Mutating a nanobody against a Nonomuraea SH3 domain-containing protein

The target was an SH3 domain-containing protein from Nonomuraea, possibly just one domain of it: MKTFQTLAAAAVITAAAFAGAPAANAATTSELGCPRPRVANVDTGYVTMVGSFNLKAGPYAGGRCAVITRLAKGTVLYVHCWVLNSYRTPWAYARVKGTGTHGWMSVDNVRYGKNLNFLKCPGSEL

The starting nanobody, numbered sequentially along the chain like the target: QVQLVETGGGLVQPGGSLRLSCTASGFTDGGLYMTWYRQAPGKQRELVAVIMNSGSSTNYTDSVRGRFTISRDNTKNMVYLQMNSLKPEDTAVYYCNVQRSDSWGQGTQVTVSS

Structure prediction before any mutation:
């Protein structure tokens, strides 16, 4: 019975599937690392999550930077400072309201609240 | 040195419209994002709108969303703020900025009064 060949084909973890996983994205992304600019609490404003997105350990999407936690729509973040990452996309370093949890959020994932000044993080030489 | 010149303010009745313009010069990074702020008497300056370099991403404070539109002309280093359905609480001096430089223009006064 050749059911294992079907399982091996169903084990679509063939070289093609592995080539997709190891060659295209994961290795390249992990080689770049997760830069963590110096931060400071210099902005006085807040933003609000427009959907459910991951709070990140650094100002990059995807697997390059670890997920700290997933934030729900409507979560308020107190903004500390901003950077432009190496792809020229803006990210905020912020504290989750009602917690001591800090992290990075893409500005594409938030609505702007009051008292934002877009003040740069000290280590924002991007 | 970044230099910013705001124009287009004026006196308008509630429900009216104004279009603000900002000329920015003296920056070398191509102005990756440009912003509008406003400051009413006795209040802190607040962010109104932001636009990214290509115009592909915009954001607004909640009090103006749906009424104000930010746009830019990269060939002229201009940024605009179209303000519709104006309300008395929109009364303020309006300032633009490029990448939150430490330089500010004189601003342009917007007064919404019946």
């Amino acid at each position: 019975m050749k059911t294992f060949q079907t399982l091996a084909a169903a084990a679509v973890i063939t070289a093609a599937a592995f080539a997709g996983a190891p060659a295209a994205n994961a290795a390249t992304t992990s080689e770049l690392g997760c830069p963590r600019p110096r931060v400071a609490n210099v902005d006085t404003g807040y933003v609000t999550m427009v959907g459910s997105f991951n709070l990140k350990a650094g100002p990059y999407a995807g697997g390059r930077c670890a997920v700290i936690t997933r934030l729900a729509k409507g979560t308020v973040l107190y903004v500390h400072c901003w950077v432009l990452n190496s792809y020229r996309t803006p990210w905020a370093y912020a504290r989750v309201k009602g917690t001591g949890t800090h992290g990075w959020m893409s500005v594409d994932n938030v609505r702007y609240g009051k008292n934002l000044n877009f003040l740069k993080c000290p280590g924002s030489e991007l | 040195q970044v230099q910013l010149v705001e124009t287009g303010g004026g006196l308008v009745q509630p429900g009216g419209s104004l279009r603000l313009s900002c000329t920015a010069s003296g920056f070398t990074d191509g102005g990756l994002y440009m912003t509008w702020y406003r400051q009413a008497p006795g209040k802190q300056r607040e962010l109104v709108a932001v636009i990214m370099n290509s115009g592909s991403s915009t954001n607004y404070t909640d009090s103006v969303r749906g009424r104000f539109t930010i746009s830019r002309d990269n060939t002229k280093n201009m940024v605009y703020l179209q303000m519709n359905s104006l309300k008395p609480e929109d009364t303020a001096v309006y300032y633009c900025n490029v990448q939150r430089s430490d330089s500010w223009g004189q601003g342009t006064q917007v007064t919404v009064s019946s």

Every structure and every effect on binding described here is a computer prediction, and none was measured.

In the first round, the verdict on V50A+S57D was reduced predicted binding. In the binder's CDR2, Val50 had rested against the target's Tyr112 and Phe118, and Ser57 had hydrogen-bonded to its Asp108. The variant could not be placed reliably, so its contacts are unknown. Alanine offers less surface to two aromatic rings, and aspartate would bring negative charge toward a carboxylate; either could have been responsible.

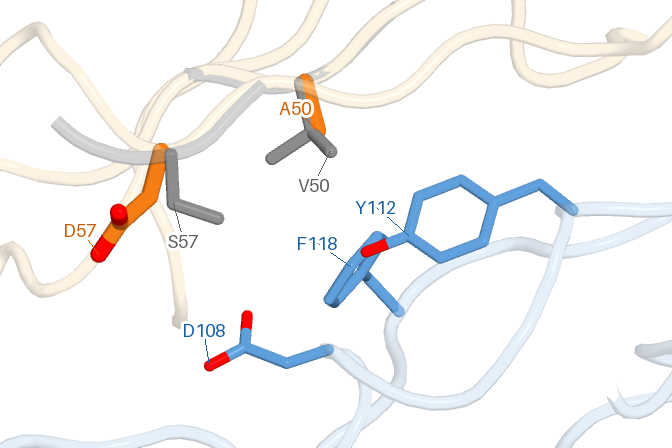
V50A+S57D overlaid on the earlier pose near target Asp108, Tyr112 and Phe118, with old side chains gray, new ones orange and target residues blue. The close-ups each come from a single predicted structure, whose polar contacts are dashed; only those that persist from model to model count as bonds in the text.

The next round, D29Q+S57E, was judged likely to make a worse binder. Asp29 in CDR1 had only grazed the target's Arg88, while position 57 again received an acid in place of the serine bonded to Asp108. No dependable pose emerged. Repulsion from Asp108 would fit both rounds, although each included a second mutation.

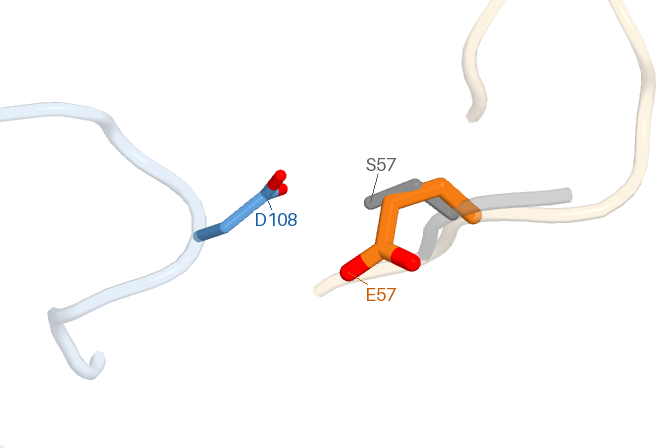
S57E overlaid on the earlier pose beside target Asp108.

With T35M+S57L, the binder's predicted hold on the target was weaker, and its placement was uncertain. Thr35 in CDR1 had made no consistent contact. Leucine at 57 is uncharged, so repulsion could not be the explanation here, but it cannot replace the serine's hydrogen bond to the target's Asp108. The bulkier Met35 may also have played a part.

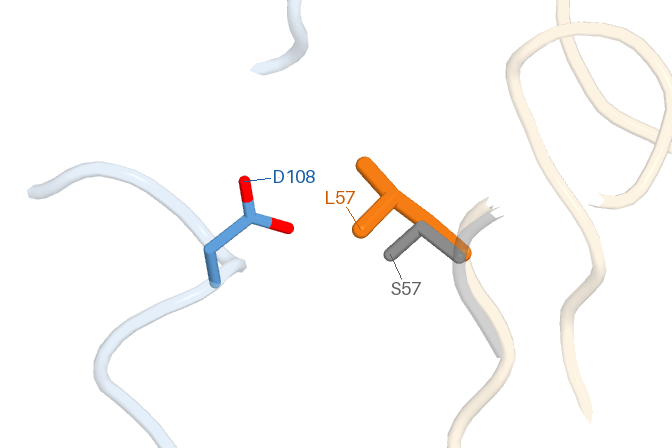
S57L overlaid on the earlier pose beside target Asp108.

Q99E+R100M, in CDR3, pushed predicted binding sharply upward and shifted the pose. Gln99 had only brushed the target's Leu84 and Lys120, whereas Glu99 formed a salt bridge with its Arg88. Arg100 had bonded to the backbone of target Asn117 and leaned on Phe118 and Leu119; Met100 instead settled against Trp82, Phe118 and Lys120. A flexible, nonpolar side chain suits those rings, and the pair of mutations made CDR3 less positive opposite two basic residues.

The rearrangement reached beyond the loop. The binder's Tyr37 traded its hydrogen bond to Asn117 for contact with Phe118, Leu47 made a backbone hydrogen bond with target Leu116, and Asp102 paired with Lys120, while Leu32 left target Leu84. This variant became the parent sequence.

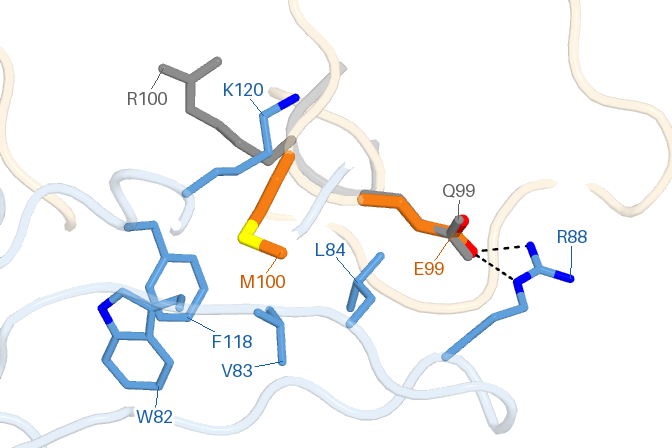
Q99E+R100M, with the old binder overlaid on the new pose, among target Trp82, Leu84, Arg88, Phe118 and Lys120.

The call on S57K was improved predicted binding. Where the binder's serine had offered a hydrogen bond to the target's Asp108, lysine formed a salt bridge, lay along the residue and reached its backbone. As a single mutation, it was good evidence that this acidic spot welcomed a positive partner. Lys57 joined the parent sequence.

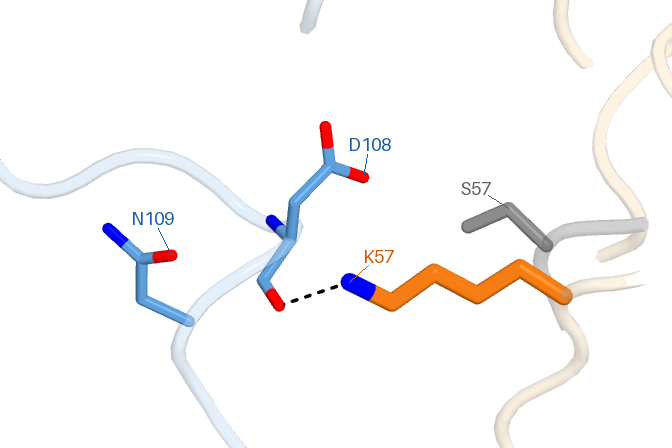
S57K beside target Asp108 and Asn109.

M100K+D102N came out as probably a much worse binder, with no trustworthy pose. In the parent sequence, Met100 had by now nestled among the target's Trp82, Val83, Pro90, Phe118 and Lys120, with its backbone bonded to Lys120, and Asp102 had a salt bridge to the same lysine. The mutations put a charge into a largely nonpolar site and removed a favorable one nearby, and their costs could not be separated.

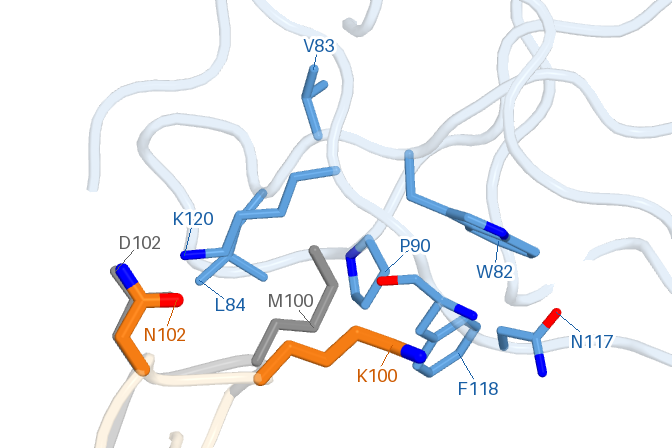
M100K+D102N overlaid on the earlier pose near target Trp82, Val83, Pro90, Phe118 and Lys120.

In the D29Y+G31W variant, the modelled grip on the target was essentially unchanged. The binder's Asp29, which now formed a salt bridge with target Arg88, became a tyrosine that merely skimmed it, and Trp31 touched Arg88 as lightly as glycine had. Lys57 also lost some contact with Asp108. Aromatic rings can stack on arginine, but neither did so substantially, and the contacts do not show why losing the salt bridge was tolerated. The parent sequence was retained.

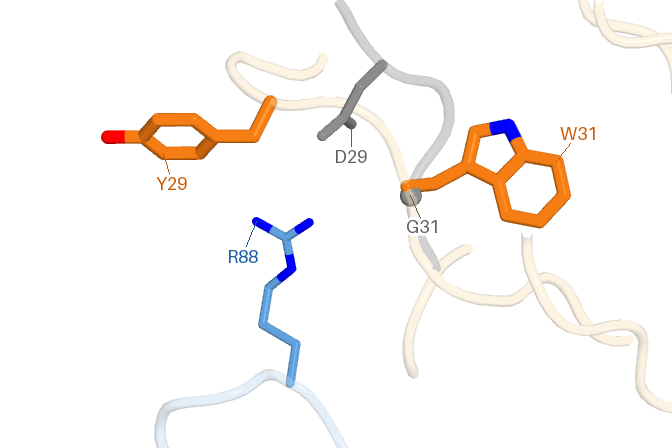
D29Y+G31W near target Arg88, with the old binder overlaid on the new pose.

E99D moved predicted binding neither up nor down to speak of. The shorter acid kept the salt bridge to the target's Arg88 but no longer lay against it, and the binder's Lys57 again loosened its contact with Asp108. Side-chain length therefore seemed to matter little so long as the charge could reach. Glu99 stayed.

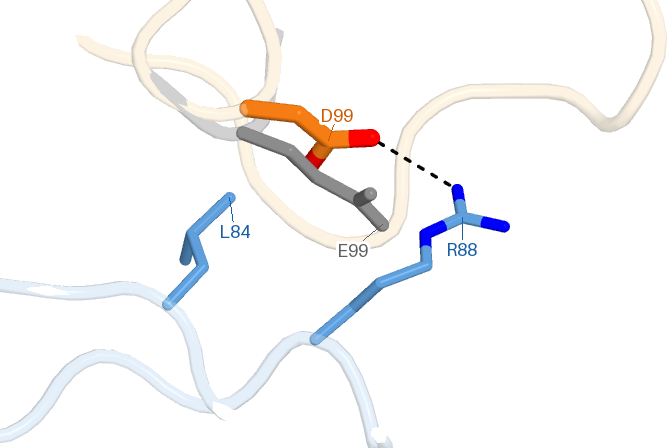
E99D beside target Leu84 and Arg88.

For M100R, the verdict was greatly reduced predicted binding. The restored arginine returned to the backbone of target Asn117 and kept contact with Phe118, but gave up Trp82, Val83, Pro90 and Lys120. The binder's Tyr37 switched back from Phe118 to Asn117, Tyr33 left target Pro90, and Lys57 lost its bond to the Asp108 backbone. This reversion isolated position 100: with Glu99 still present, methionine was strongly preferred, presumably because it filled a nonpolar site that arginine avoided.

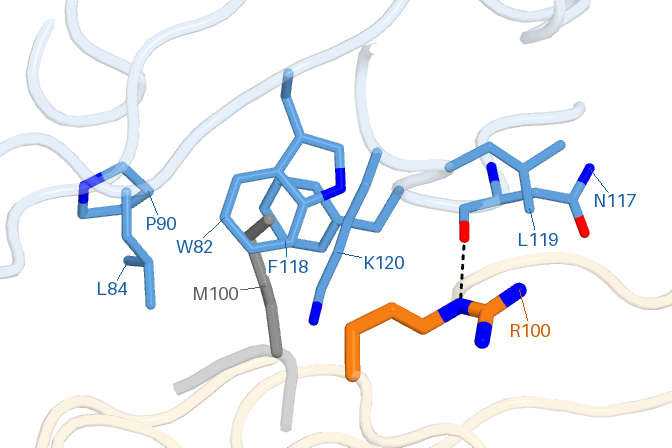
M100R among target Trp82, Pro90, Asn117, Phe118 and Lys120.

M52K+S54D, back in CDR2, was assessed as probably a better binder. Met52 had hardly reached the target's Asp108, whereas Lys52 formed a salt bridge with it, and Lys57 lost its bond to that residue's backbone. Position 54 made no lasting contact as either serine or aspartate. The new charge pair is the natural explanation, though an indirect contribution from Asp54 was not excluded. Both mutations entered the parent sequence.

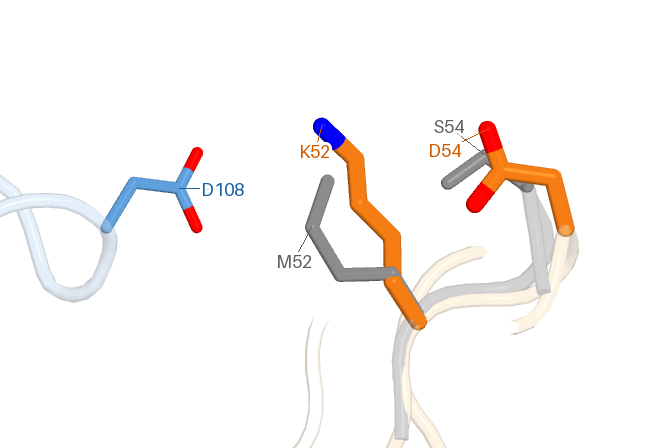
M52K+S54D near target Asp108.

With E99Q+M100G, the computed hold on the target was weaker. Gln99 lost the salt bridge to target Arg88 and moved against Trp82 and Pro90, part of the surface that methionine had covered. Gly100 retained only the backbone bond to Lys120. Elsewhere, the binder's Gly30 gained a backbone bond to Arg88 and Arg45 lost one to Asn117. The glutamine may have partly compensated for the missing methionine, but not enough to displace the parent sequence.

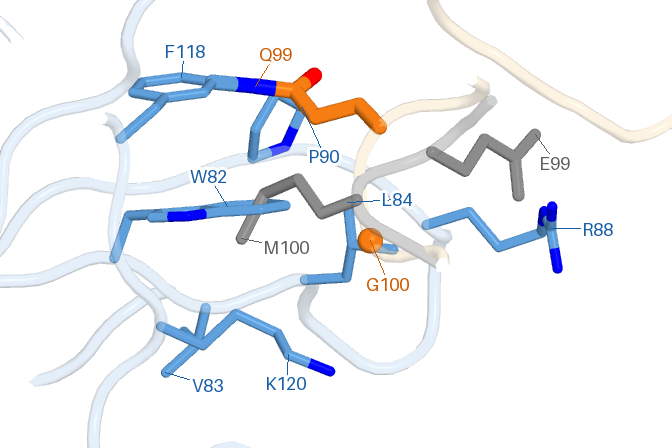
E99Q+M100G among target Trp82, Arg88, Pro90, Phe118 and Lys120.

Y33S drove predicted binding steeply downward. This CDR1 tyrosine had done two jobs, covering the target's Pro90 and Val107 and hydrogen-bonding to Asp108. Serine has a hydroxyl too, but lacks the ring and the reach, and it made no stable contact. The binder's Asp29 also lost its salt bridge to Arg88, Glu99 lay less closely on that arginine, and Met100 left Val83, suggesting that the tyrosine helped seat both loops.

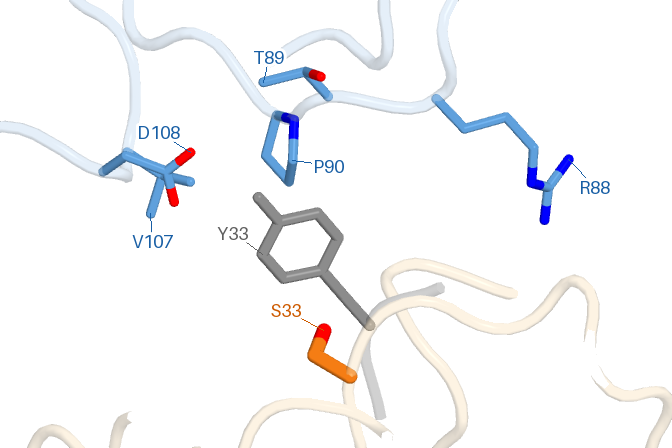
Y33S among target Arg88, Pro90, Val107 and Asp108.

The assessment of E99G+M100R was a large reduction in predicted binding. Gly99 had no side chain to pair with target Arg88 and only grazed Leu84. Arg100 made glancing contact with Leu84 and Arg88, leaving methionine's site around Trp82 and Phe118. The mutations removed an acid and added a base beside a target arginine, which probably compounded the loss of nonpolar contact.

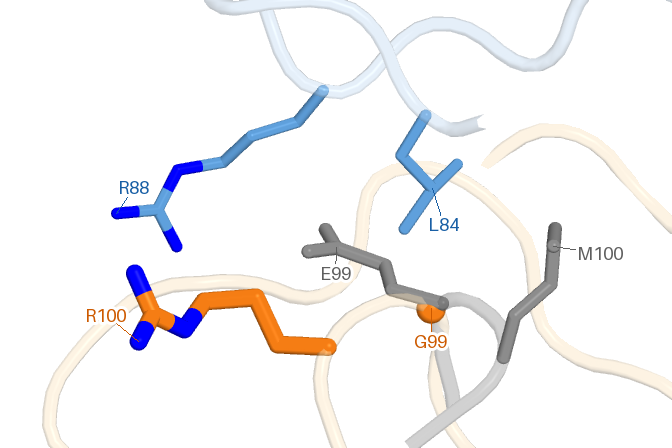
E99G+M100R near target Leu84 and Arg88, with the old binder overlaid on the new pose.

M100R alone, now in the parent sequence carrying Lys52 and Asp54, was predicted to be a far worse binder. Of methionine's partners on the target, arginine kept only Trp82. The binder's Tyr33 left Val107, Tyr37 left Phe118, and Arg45 lost its backbone bond to Asn117, although Gln44 gained a bond there. Arginine sat differently than in the earlier reversion yet fared similarly, which pointed to the loss of methionine's fit as the common cause.

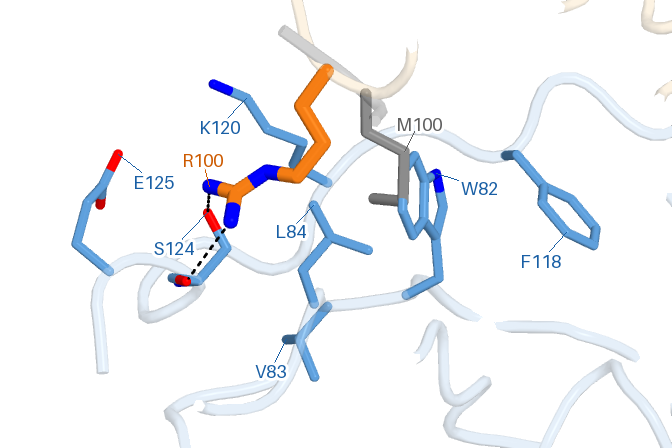
M100R among target Trp82, Val83, Phe118 and Lys120.

In the D29F variant, the expected hold on the target was much weaker. Phenylalanine lost the salt bridge to target Arg88 and found no regular partner. The backbones of the binder's Arg45 and Met100 lost their bonds to Asn117 and Lys120, while Lys57 regained the Asp108 backbone and Glu99 picked up Leu84. The salt bridge alone cannot explain the size of the drop, because D29Y+G31W had lost it with little effect in an earlier parent sequence.

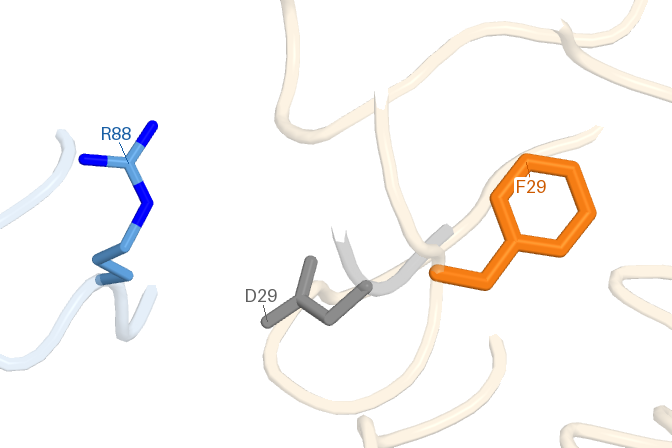
D29F near target Arg88.

G31V+L32A shifted predicted binding downward. The binder's Leu32 had lain against target Arg88, which alanine could scarcely reach, and Val31 lost even the faint contact glycine had made. Asp29's salt bridge to Arg88 and Met100's backbone bond to Lys120 also disappeared. Shortening the leucine may have removed support for the arginine's long side chain, or the branched valine may have altered the shape of CDR1.

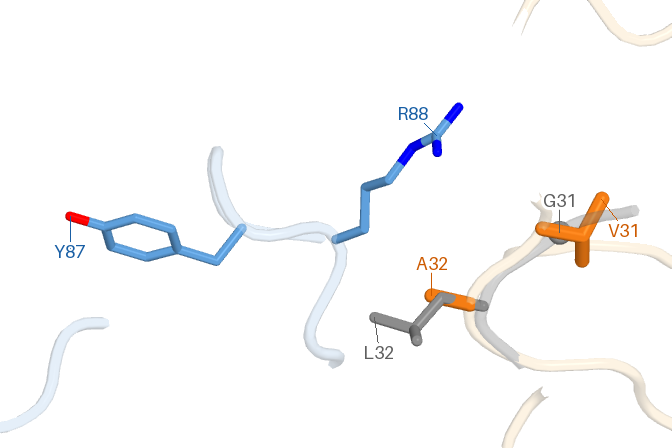
G31V+L32A near target Tyr87 and Arg88.

The verdict on D29Y+M100G was much reduced predicted binding. Tyr29 only brushed target Arg88 in place of the salt bridge, and Gly100 kept its backbone bond to Lys120 while giving up all of methionine's side-chain contacts. The binder's Tyr33 lost Val107 and Tyr37 lost Phe118. The emptied site was a likely contributor, but the tyrosine could not be cleared, given the result with D29F.

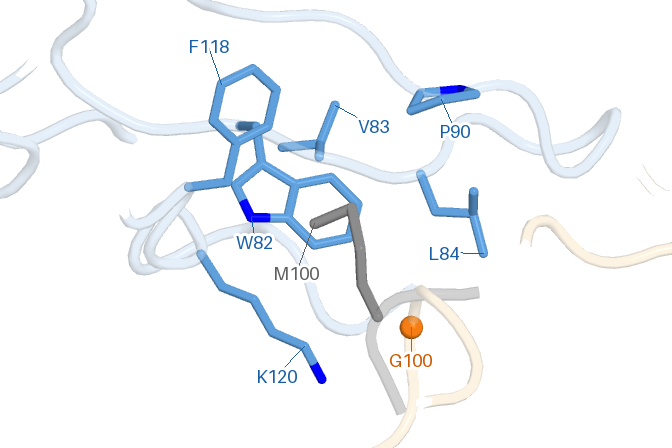
M100G among target Trp82, Val83, Pro90, Phe118 and Lys120.

The best design was therefore the parent sequence carrying M52K+S54D+S57K+Q99E+R100M. It had a confidently modelled interface and was predicted to bind far better than the starting nanobody.

Its sequence was: QVQLVETGGGLVQPGGSLRLSCTASGFTDGGLYMTWYRQAPGKQRELVAVIKNDGSKTNYTDSVRGRFTISRDNTKNMVYLQMNSLKPEDTAVYYCNVEMSDSWGQGTQVTVSS

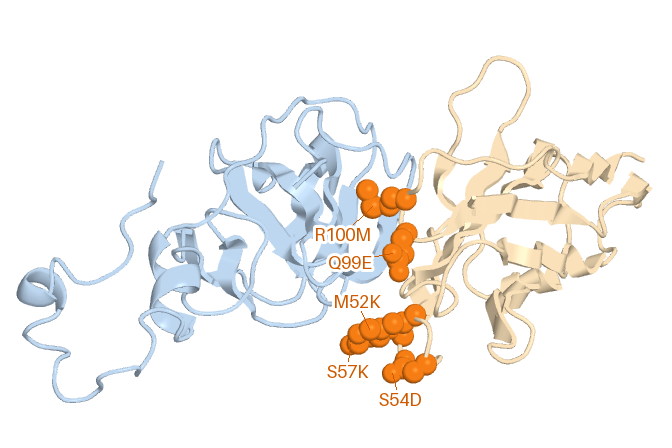
The final complex, with the target pale blue, the binder pale orange and the side chains that differ from the start shown as orange spheres.

Above all, the predictions favored a flexible, nonpolar side chain at binder position 100, where methionine filled the site formed by the target's Trp82, Val83, Pro90, Phe118 and Lys120. They also favored the tyrosine at 33, with its ring over Pro90 and Val107 and a hydrogen bond to Asp108.

Around that core, they favored complementary charges. The target's Asp108 suited lysine in CDR2: Lys57 helped when introduced, though Lys52 held the salt bridge in the final model. Target Arg88 suited an acid of either length at binder position 99, along with Asp29 and Leu32, and target Lys120 paired with Asp102. The remaining surface was never probed by single mutations. There the binder's Thr35, Tyr37, Leu47 and Val50 covered the target's Tyr112, Leu116 and Phe118, while Asn59, Asp62 and Arg65 met the stretch from Val110 to Lys114.

The clearest things to avoid, by these predictions, were arginine at 100, serine at 33 and phenylalanine at 29. Lysine or glycine at 100, acids or leucine at 57, and alanine at 32 or 50 also looked unfavorable, though each was tried only alongside another mutation.